Substitutions in a nanobody against a DUF7352 protein

The target was a bacterial protein containing a DUF7352 domain. The site lay across several strands and neighbouring loops, and combined aromatic side chains, methionines and glutamates with accessible backbone.

Target sequence: MKKTIWKYAVLIQDTQKIEMPKGAKLLTVQVQRGIAFIWAMVNPMNTEVERIIKMVGTGHDLSEQIMGDYIGTFQINNEWGGLVFHVFDGGEK

Starting nanobody: DVQLVESGGGLVQPGGSLRLSCAASESDIYIYTMAWYRQGPGEQRELVAVINSAGNAGYADSVKGRFTISRDNAKNMVYLLMSNLRPEDTAVYYCNRGRNGPWGQGTQVTVSS

Predicted structure:
Amino acid sequence: MKKTIWKYAVLIQDTQKIEMPKGAKLLTVQVQRGIAFIWAMVNPMNTEVERIIKMVGTGHDLSEQIMGDYIGTFQINNEWGGLVFHVFDGGEK
Amino acid sequence: DVQLVESGGGLVQPGGSLRLSCAASESDIYIYTMAWYRQGPGEQRELVAVINSAGNAGYADSVKGRFTISRDNAKNMVYLLMSNLRPEDTAVYYCNRGRNGPWGQGTQVTVSS
């Protein structure tokens, strides 16, 4: 079975579901041309499942949340400043 | 689920080409990974090509280099360009999200001289 690295666009929201091949390994998050992407190591031929992606801003209270493994942090900048988001792997559903 | 309609199948000689189309009726398929599957006579259905929302594509070894999956998100269309067709490519071809069903009627491709 072959593995490769694919990217997936992510929205800025607390929790979202992204369809990915089962068993994907999430690698990092970065911004390209104003869009946040997650890169993942995947086997493209595996059945698609929902992957839960969570993100939070700096300073948010996480006392009662299950976040999962950390993927990375990205910034969205504009003329007046930027927003910073921390992205976590919520697992397969 | 998105309603998907496959078309473009037919009878073709070995070495020929066909372009299959998959039309979505209403949904925004651009956010989903889309795939083509096929089922030959007496065979189990198999995934042949897949394309994610960012345009990254993958292929089964049996079709790599001969088939090209593409998408036109503005038109809610997914395509499979099949080249250098062989008798073993004879199958009903199905378009779906990469979730292995549920299945529509598909479009028949028959490769025979």
């Amino acid at each position: 079975m072959k593995k490769t690295i694919w990217k997936y666009a992510v929205l800025i929201q607390d929790t979202q579901k992204i369809e990915m091949p089962k068993g994907a390994k999430l690698l990092t998050v970065q911004v390209q041309r104003g869009i946040a992407f997650i890169w993942a190591m995947v086997n493209p031929m595996n059945t698609e499942v929902e992957r839960i992606i969570k993100m939070v801003g700096t300073g948010h209270d996480l006392s009662e949340q299950i976040m999962g493994d950390y993927i990375g942090t990205f910034q969205i900048n504009n003329e007046w400043g930027g927003l910073v988001f921390h992205v976590f792997d919520g697992g397969e559903k | 689920d998105v309603q998907l309609v496959e078309s473009g199948g037919g009878l073709v000689q070995p070495g020929g080409s066909l372009r299959l189309s998959c039309a979505a009726s209403e949904s925004d398929i651009y956010i989903y990974t889309m795939a083509w599957y096929r089922q030959g006579p007496g065979e189990q259905r198999e995934l042949v090509a897949v394309i994610n929302s960012a345009g990254n594509a993958g292929y089964a070894d049996s079709v790599k280099g001969r088939f090209t999956i593409s998408r036109d998100n503005a038109k809610n269309m997914v395509y499979l360009l099949m080249s250098n067709l062989r008798p073993e490519d004879t199958a009903v071809y199905y378009c779906n999200r990469g979730r292995n069903g549920p299945w529509g009627q598909g479009t028949q491709v028959t490769v025979s001289s």

Residues were numbered sequentially along each chain, not by an antibody scheme. All structures and binding effects came from computation, and none was measured.

In the starting model, the binder's CDR2 loop set Val50, Asn52 and Asn56 against target Trp6, and both asparagines hydrogen-bonded to the backbone of target Lys7. From CDR1, Tyr32 met target Glu19 and Thr33 met target Glu48, while Arg97 and Arg99 of CDR3 formed salt bridges with target glutamates. Each round made one substitution in the template, meaning the best design so far.

Round 1 changed glycine 58 to serine, and the complex was predicted to be far less stable. This CDR2 glycine had only grazed target Trp6, Pro44 and Met45. The serine variant could not be placed reliably on the target, so there were no new contacts to explain the loss. The starting design remained the template.

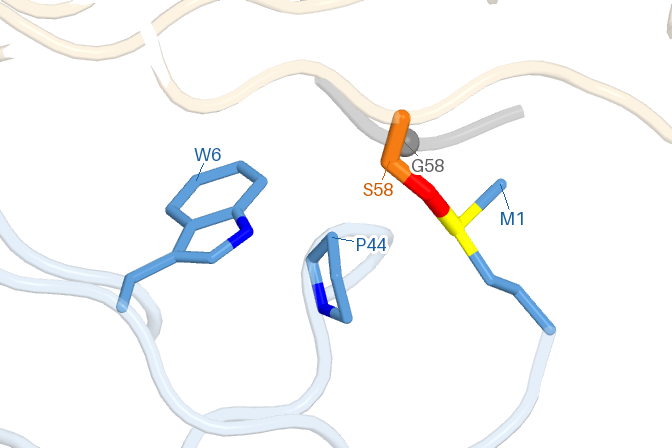
Glycine 58 to serine, with the old residue in gray, the new side chain in orange, and target Met1, Trp6 and Pro44 in blue. In every panel, a dashed line is a polar contact in that particular model; some don't hold up in repeat predictions, and the text doesn't count them.

In round 2, the predicted affinity for glycine 98 to arginine was improved. The CDR3 glycine had shared a backbone-to-backbone hydrogen bond with target Glu48. Arginine instead lay against Glu48 and hydrogen-bonded to the backbone of target Asn46. Its long reach into this loop apparently outweighed the loss of binder Thr33's hydrogen bond to Glu48 and of packing by binder Tyr32 and Asn52 against target Glu19 and Tyr8, respectively. Arg98 was carried forward.

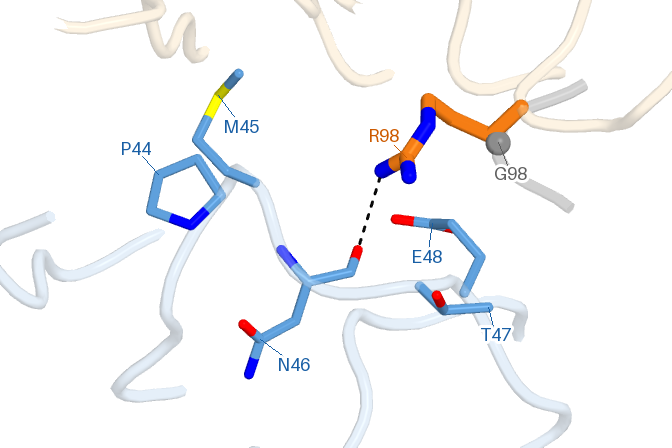
Glycine 98 to arginine, with target Pro44 through Glu48.

Round 3 introduced asparagine 52 to histidine, which severely impaired modelled binding. The asparagine had rested against target Trp6 while hydrogen-bonding to the backbone of target Lys7. Histidine gave no dependable binding arrangement, perhaps because its ring could not reproduce the geometry of the small amide. The template kept Asn52.

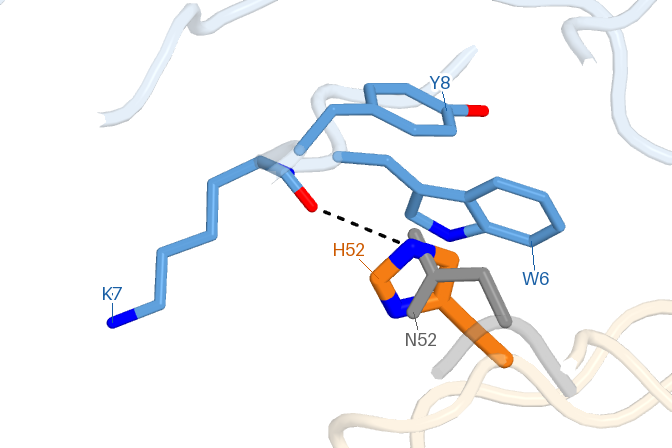
Asparagine 52 to histidine, with target Trp6, Lys7 and Tyr8.

The round 4 variant, tyrosine 32 to tryptophan, was expected to bind about as well as the template. The larger ring packed against target Glu19, which tyrosine now only brushed, and binder Asn52 regained contact with target Tyr8. Binder Arg98 lost its hydrogen bond to target Asn46, however, which may have cancelled those gains. Tryptophan was not kept.

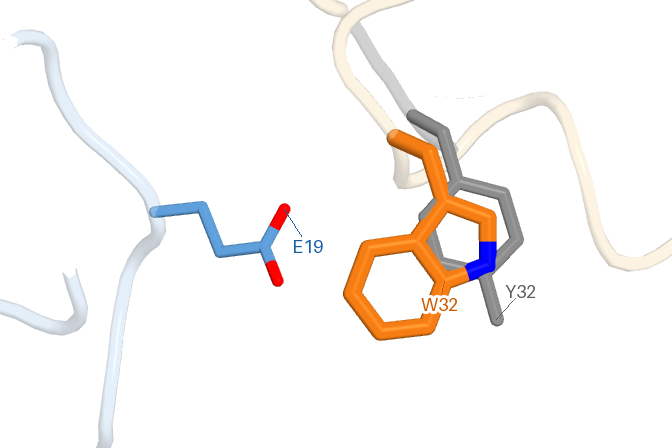
Tyrosine 32 to tryptophan, beside target Glu19.

Round 5 tried glycine 58 to serine again, and the prediction flagged it as probably tighter than the template. Where glycine had made only glancing contact, serine settled against target Met1 and Pro44. Binder Tyr32 recovered its packing with target Glu19, and Thr33 its hydrogen bond to target Glu48. The binder's framework Leu47 traded target Met45 for Met1, and its Val50 left target Pro44.

Only Arg98 distinguished this variant from that of round 1, so the effect of serine depended on its background. Possibly the arginine anchored the binder well enough for CDR2 to accommodate a small side chain. Ser58 joined the template.

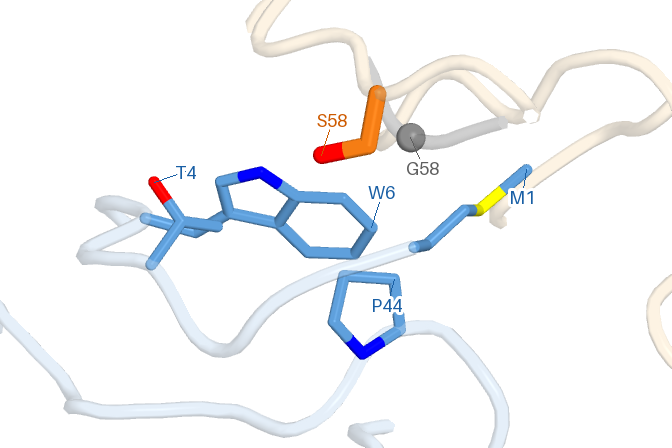
Glycine 58 to serine, with target Met1, Thr4, Trp6 and Pro44.

Following alanine 57 to threonine in round 6, the computed complex was about equally stable. Both side chains only skimmed target Trp6, suggesting that the added hydroxyl and methyl groups found nothing to engage. Ala57 stayed.

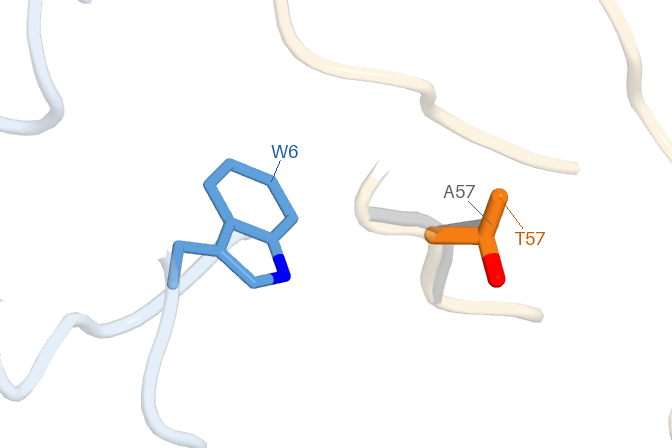
Alanine 57 to threonine, near target Trp6.

For tyrosine 59 to valine, in round 7, predicted affinity was compromised. Tyrosine had made little contact with target Met1, its neighbour there. Valine formed a backbone hydrogen bond to target Lys2, and the binder shifted on the target. Its Leu47 moved from target Met1 to Met45, its Val50 returned to target Pro44, and its Arg99 paired with target Glu19. Meanwhile, the CDR1 contacts recovered in round 5 were lost, which may have been the greater cost. Tyr59 was retained.

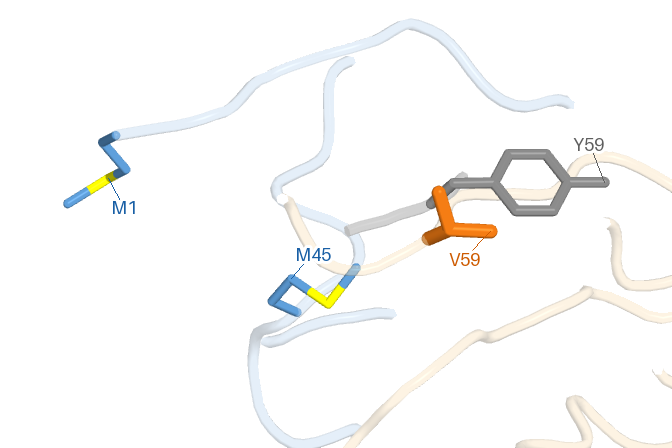
Tyrosine 59 to valine, with target Met1 and Met45.

When introduced into the Ser58 template in round 8, asparagine 52 to histidine again greatly impaired predicted binding. No credible complex replaced the one in which asparagine met target Trp6 and the Lys7 backbone. Unlike serine at position 58, histidine was not rescued by a changed background, and it was discarded.

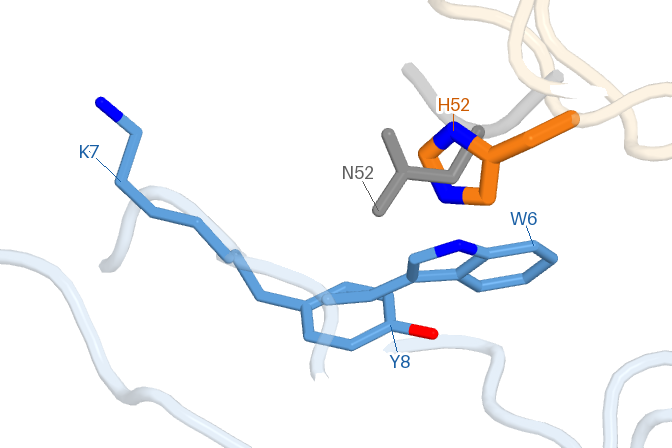
Asparagine 52 to histidine, alongside target Trp6, Lys7 and Tyr8.

The tyrosine 59 to lysine variant of round 9 was expected to bind about as tightly as the template. Lysine, like tyrosine, scarcely reached target Met1. An aromatic ring therefore seemed unnecessary here, and the earlier trouble with valine may have come from its short, branched shape. The template was unchanged.

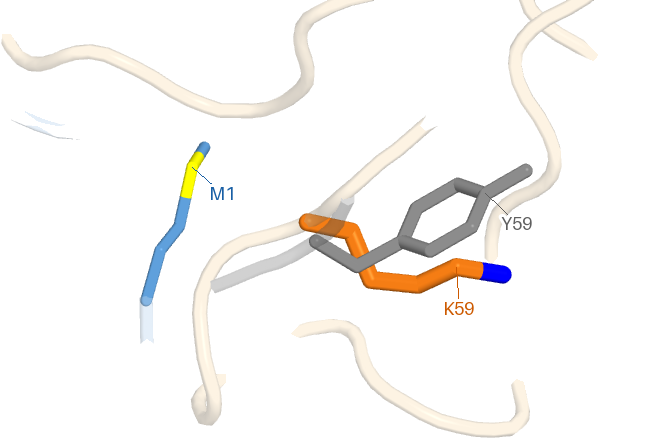
Tyrosine 59 to lysine, near target Met1.

In round 10, asparagine 52 to glutamate was flagged in the prediction as far looser than the template. The variant had no trustworthy placement on the target. Glutamate is longer than asparagine, carries a charge and lacks a side-chain hydrogen-bond donor, so it was plausibly a poor match for target Trp6 and the Lys7 backbone. Asn52 remained.

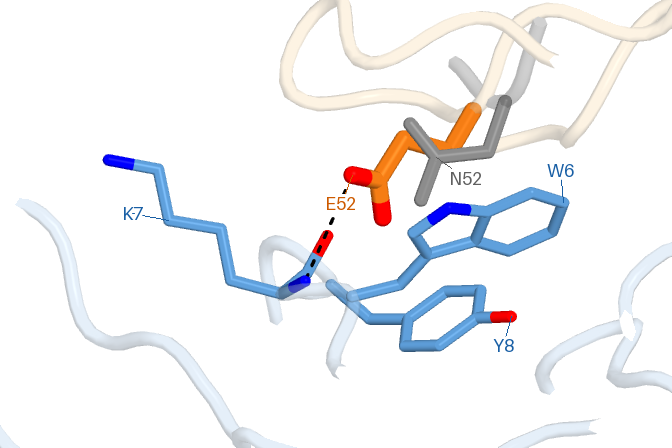
Asparagine 52 to glutamate, with target Trp6, Lys7 and Tyr8.

After serine 53 to proline in round 11, the modelled complex was more stable. Serine had made no consistent contact with the target, and proline only lightly touched target Tyr8, but binder Thr33 gained packing against target Trp6. Because proline restricts the backbone, it may have helped by holding CDR2 in a shape that let neighbouring CDR1 fit more closely. Pro53 was carried forward with Ser58 and Arg98.

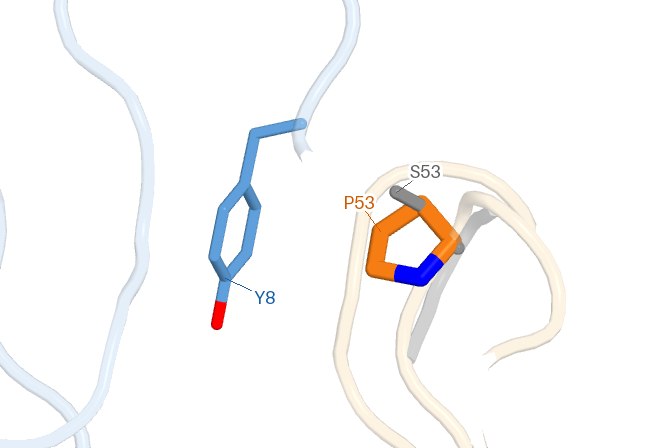
Serine 53 to proline, beside target Tyr8.

Round 12 changed asparagine 56 to phenylalanine, and computed affinity was heavily compromised. Like Asn52, this asparagine had lain against target Trp6 and hydrogen-bonded to the Lys7 backbone. The variant yielded no reliable complex. A phenyl ring might seem a natural partner for tryptophan, but its bulk and lack of a polar group probably counted against it. The template kept Asn56.

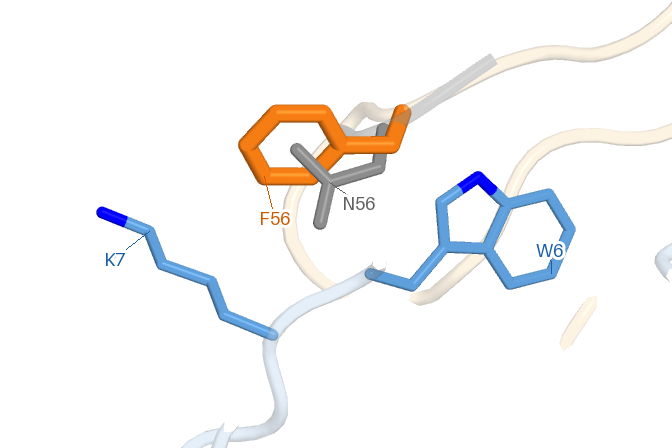
Asparagine 56 to phenylalanine, with target Trp6 and Lys7.

Introduced in round 13, serine 58 to asparagine sharply impaired predicted binding. Serine had contacted both target Met1 and Pro44, whereas asparagine kept only Pro44. Binder Leu47 and Val50 also lost Met1, binder Thr33 lost target Trp6, and binder Lys64 came close to the similarly charged target Lys2. Even a modest increase in size seemed to disturb the surrounding fit, and the substitution was dropped.

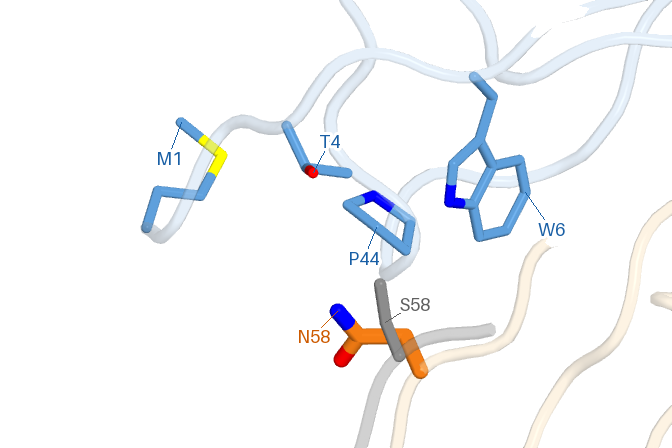
Serine 58 to asparagine, with target Met1, Thr4, Trp6 and Pro44.

The round 14 variant, tyrosine 32 to aspartate, was expected to bind less tightly than the template. A ring resting on target Glu19 gave way to a negative charge beside that acid, where repulsion was likely. Binder Arg97 lost its salt bridge to Glu19, although Arg99 gained one, and binder Thr33 came away from target Trp6. Tyr32 stayed.

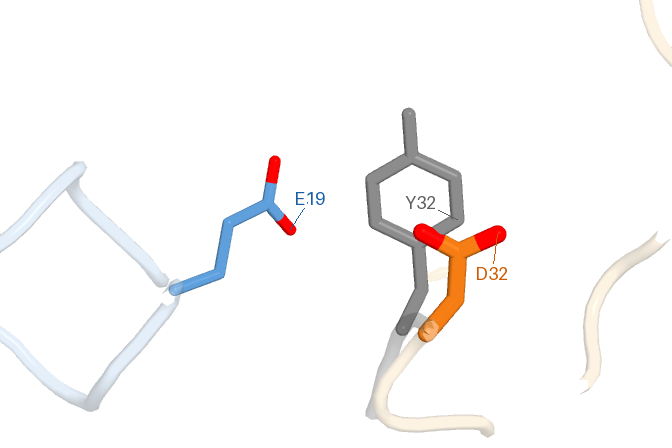
Tyrosine 32 to aspartate, beside target Glu19.

In round 15, tyrosine 32 to arginine was flagged as probably indistinguishable from the template in modelled affinity. Arginine replaced the ring's packing with a salt bridge to target Glu19. Charged groups give up favourable hydration when they pair, which may explain why the new bridge brought no clear gain. It was not adopted.

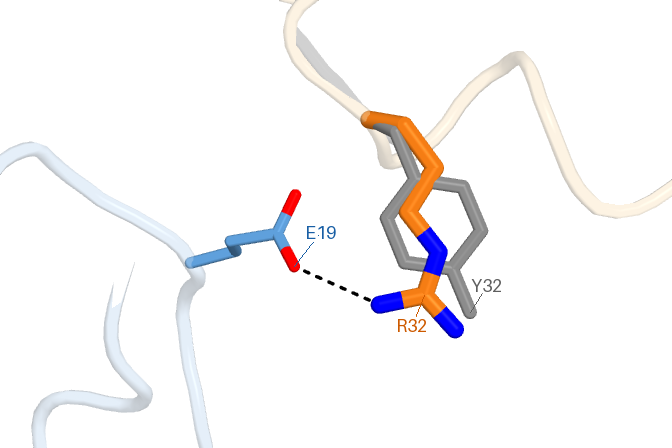
Tyrosine 32 to arginine, beside target Glu19.

Following serine 58 to methionine in round 16, the complex was computed to be much less stable. Methionine reached target Lys2, Thr4, Pro44 and Met45 but gave up Met1. Binder Asp61 gained a salt bridge to target Lys2, which also lay near the positive binder Lys64. As with asparagine, binder Leu47 and Val50 lost target Met1, and Thr33 lost target Trp6. The added contacts apparently could not make up for the displaced ones, and Ser58 was retained.

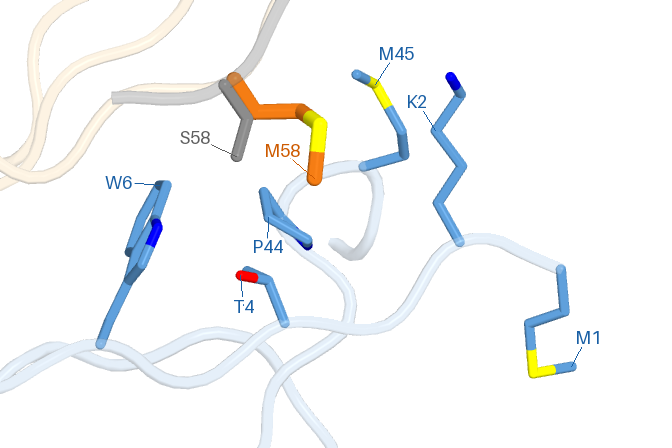
Serine 58 to methionine, with target Met1, Lys2, Thr4, Trp6, Pro44 and Met45.

For serine 58 to proline, in round 17, predicted affinity was severely compromised. Serine's fit against target Met1 and Pro44 gave way to a complex too uncertain to interpret. Proline removes a backbone hydrogen-bond donor and limits backbone angles, which may have distorted this end of CDR2. The template stood.

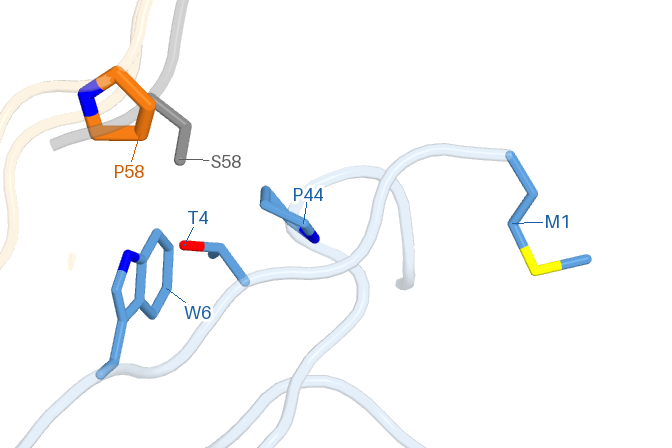
Serine 58 to proline, with target Met1, Thr4, Trp6 and Pro44.

The serine 58 to glutamate variant of round 18 was expected to bind less tightly than the template. Glutamate left target Met1, lay against target Lys2, Pro44 and Met45, and formed a salt bridge with Lys2. The changes elsewhere matched those seen with methionine, including the lost packing on target Met1 and Trp6. Its own salt bridge may have made the penalty smaller than methionine's, but glutamate was not kept.

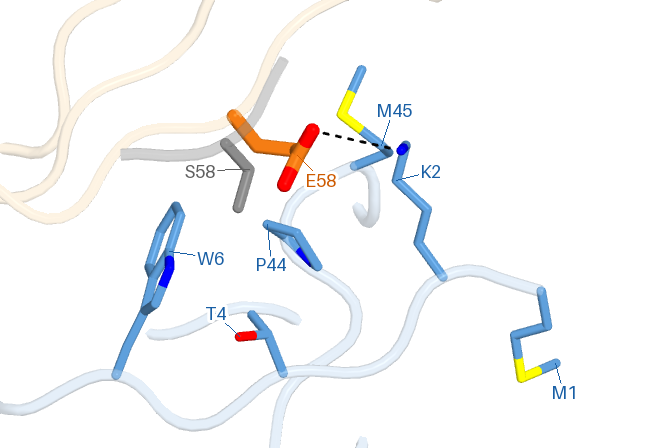
Serine 58 to glutamate, with target Met1, Lys2, Thr4, Trp6, Pro44 and Met45.

The best design overall was the round 11 template, which combined serine 53 to proline, glycine 58 to serine and glycine 98 to arginine. It was predicted to bind far better than the starting nanobody, and its interface was modelled with confidence.

Final nanobody: DVQLVESGGGLVQPGGSLRLSCAASESDIYIYTMAWYRQGPGEQRELVAVINPAGNASYADSVKGRFTISRDNAKNMVYLLMSNLRPEDTAVYYCNRRRNGPWGQGTQVTVSS

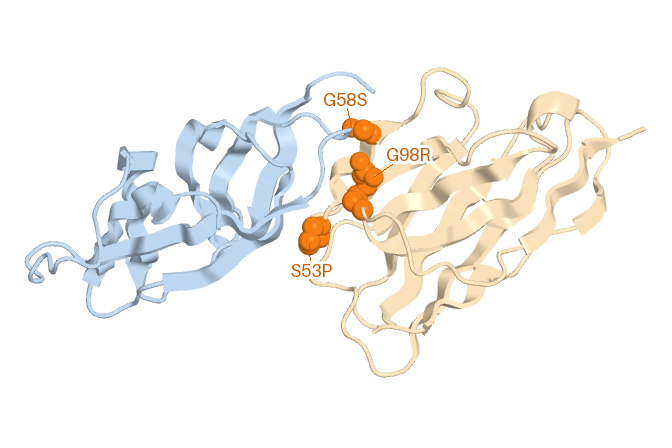
The whole final complex, with the target in pale blue, the binder in pale orange and the side chains that differ from the start as orange spheres.

The predictions favoured a binder built around target Trp6 and the backbone of target Lys7. Binder Asn52 and Asn56 each supplied a compact amide that combined packing with hydrogen bonding, and every bulkier or charged replacement tried was very costly. Binder Thr33 and Val50 added packing on Trp6, and proline was favoured at position 53, probably for loop shape. Binder Leu47, Val50 and Ser58 gathered around target Met1. Position 58 did best with a small serine, though only once Arg98 was present, while asparagine, methionine, glutamate and proline were all disfavoured, even when they added contacts.

On the acidic side of the site, the predictions favoured a long, positive arginine at binder position 98, which in the final model lay against target Glu48 and hydrogen-bonded to the backbone of target Met45. Binder Thr33 hydrogen-bonded to Glu48 and binder Arg97 paired with target Glu19, though neither position was varied. Beside Glu19, binder position 32 accepted an aromatic or positive side chain, but aspartate was one to avoid. The peripheral binder positions 57 and 59 offered no gain among the substitutions tried, and valine at 59 weakened predicted binding.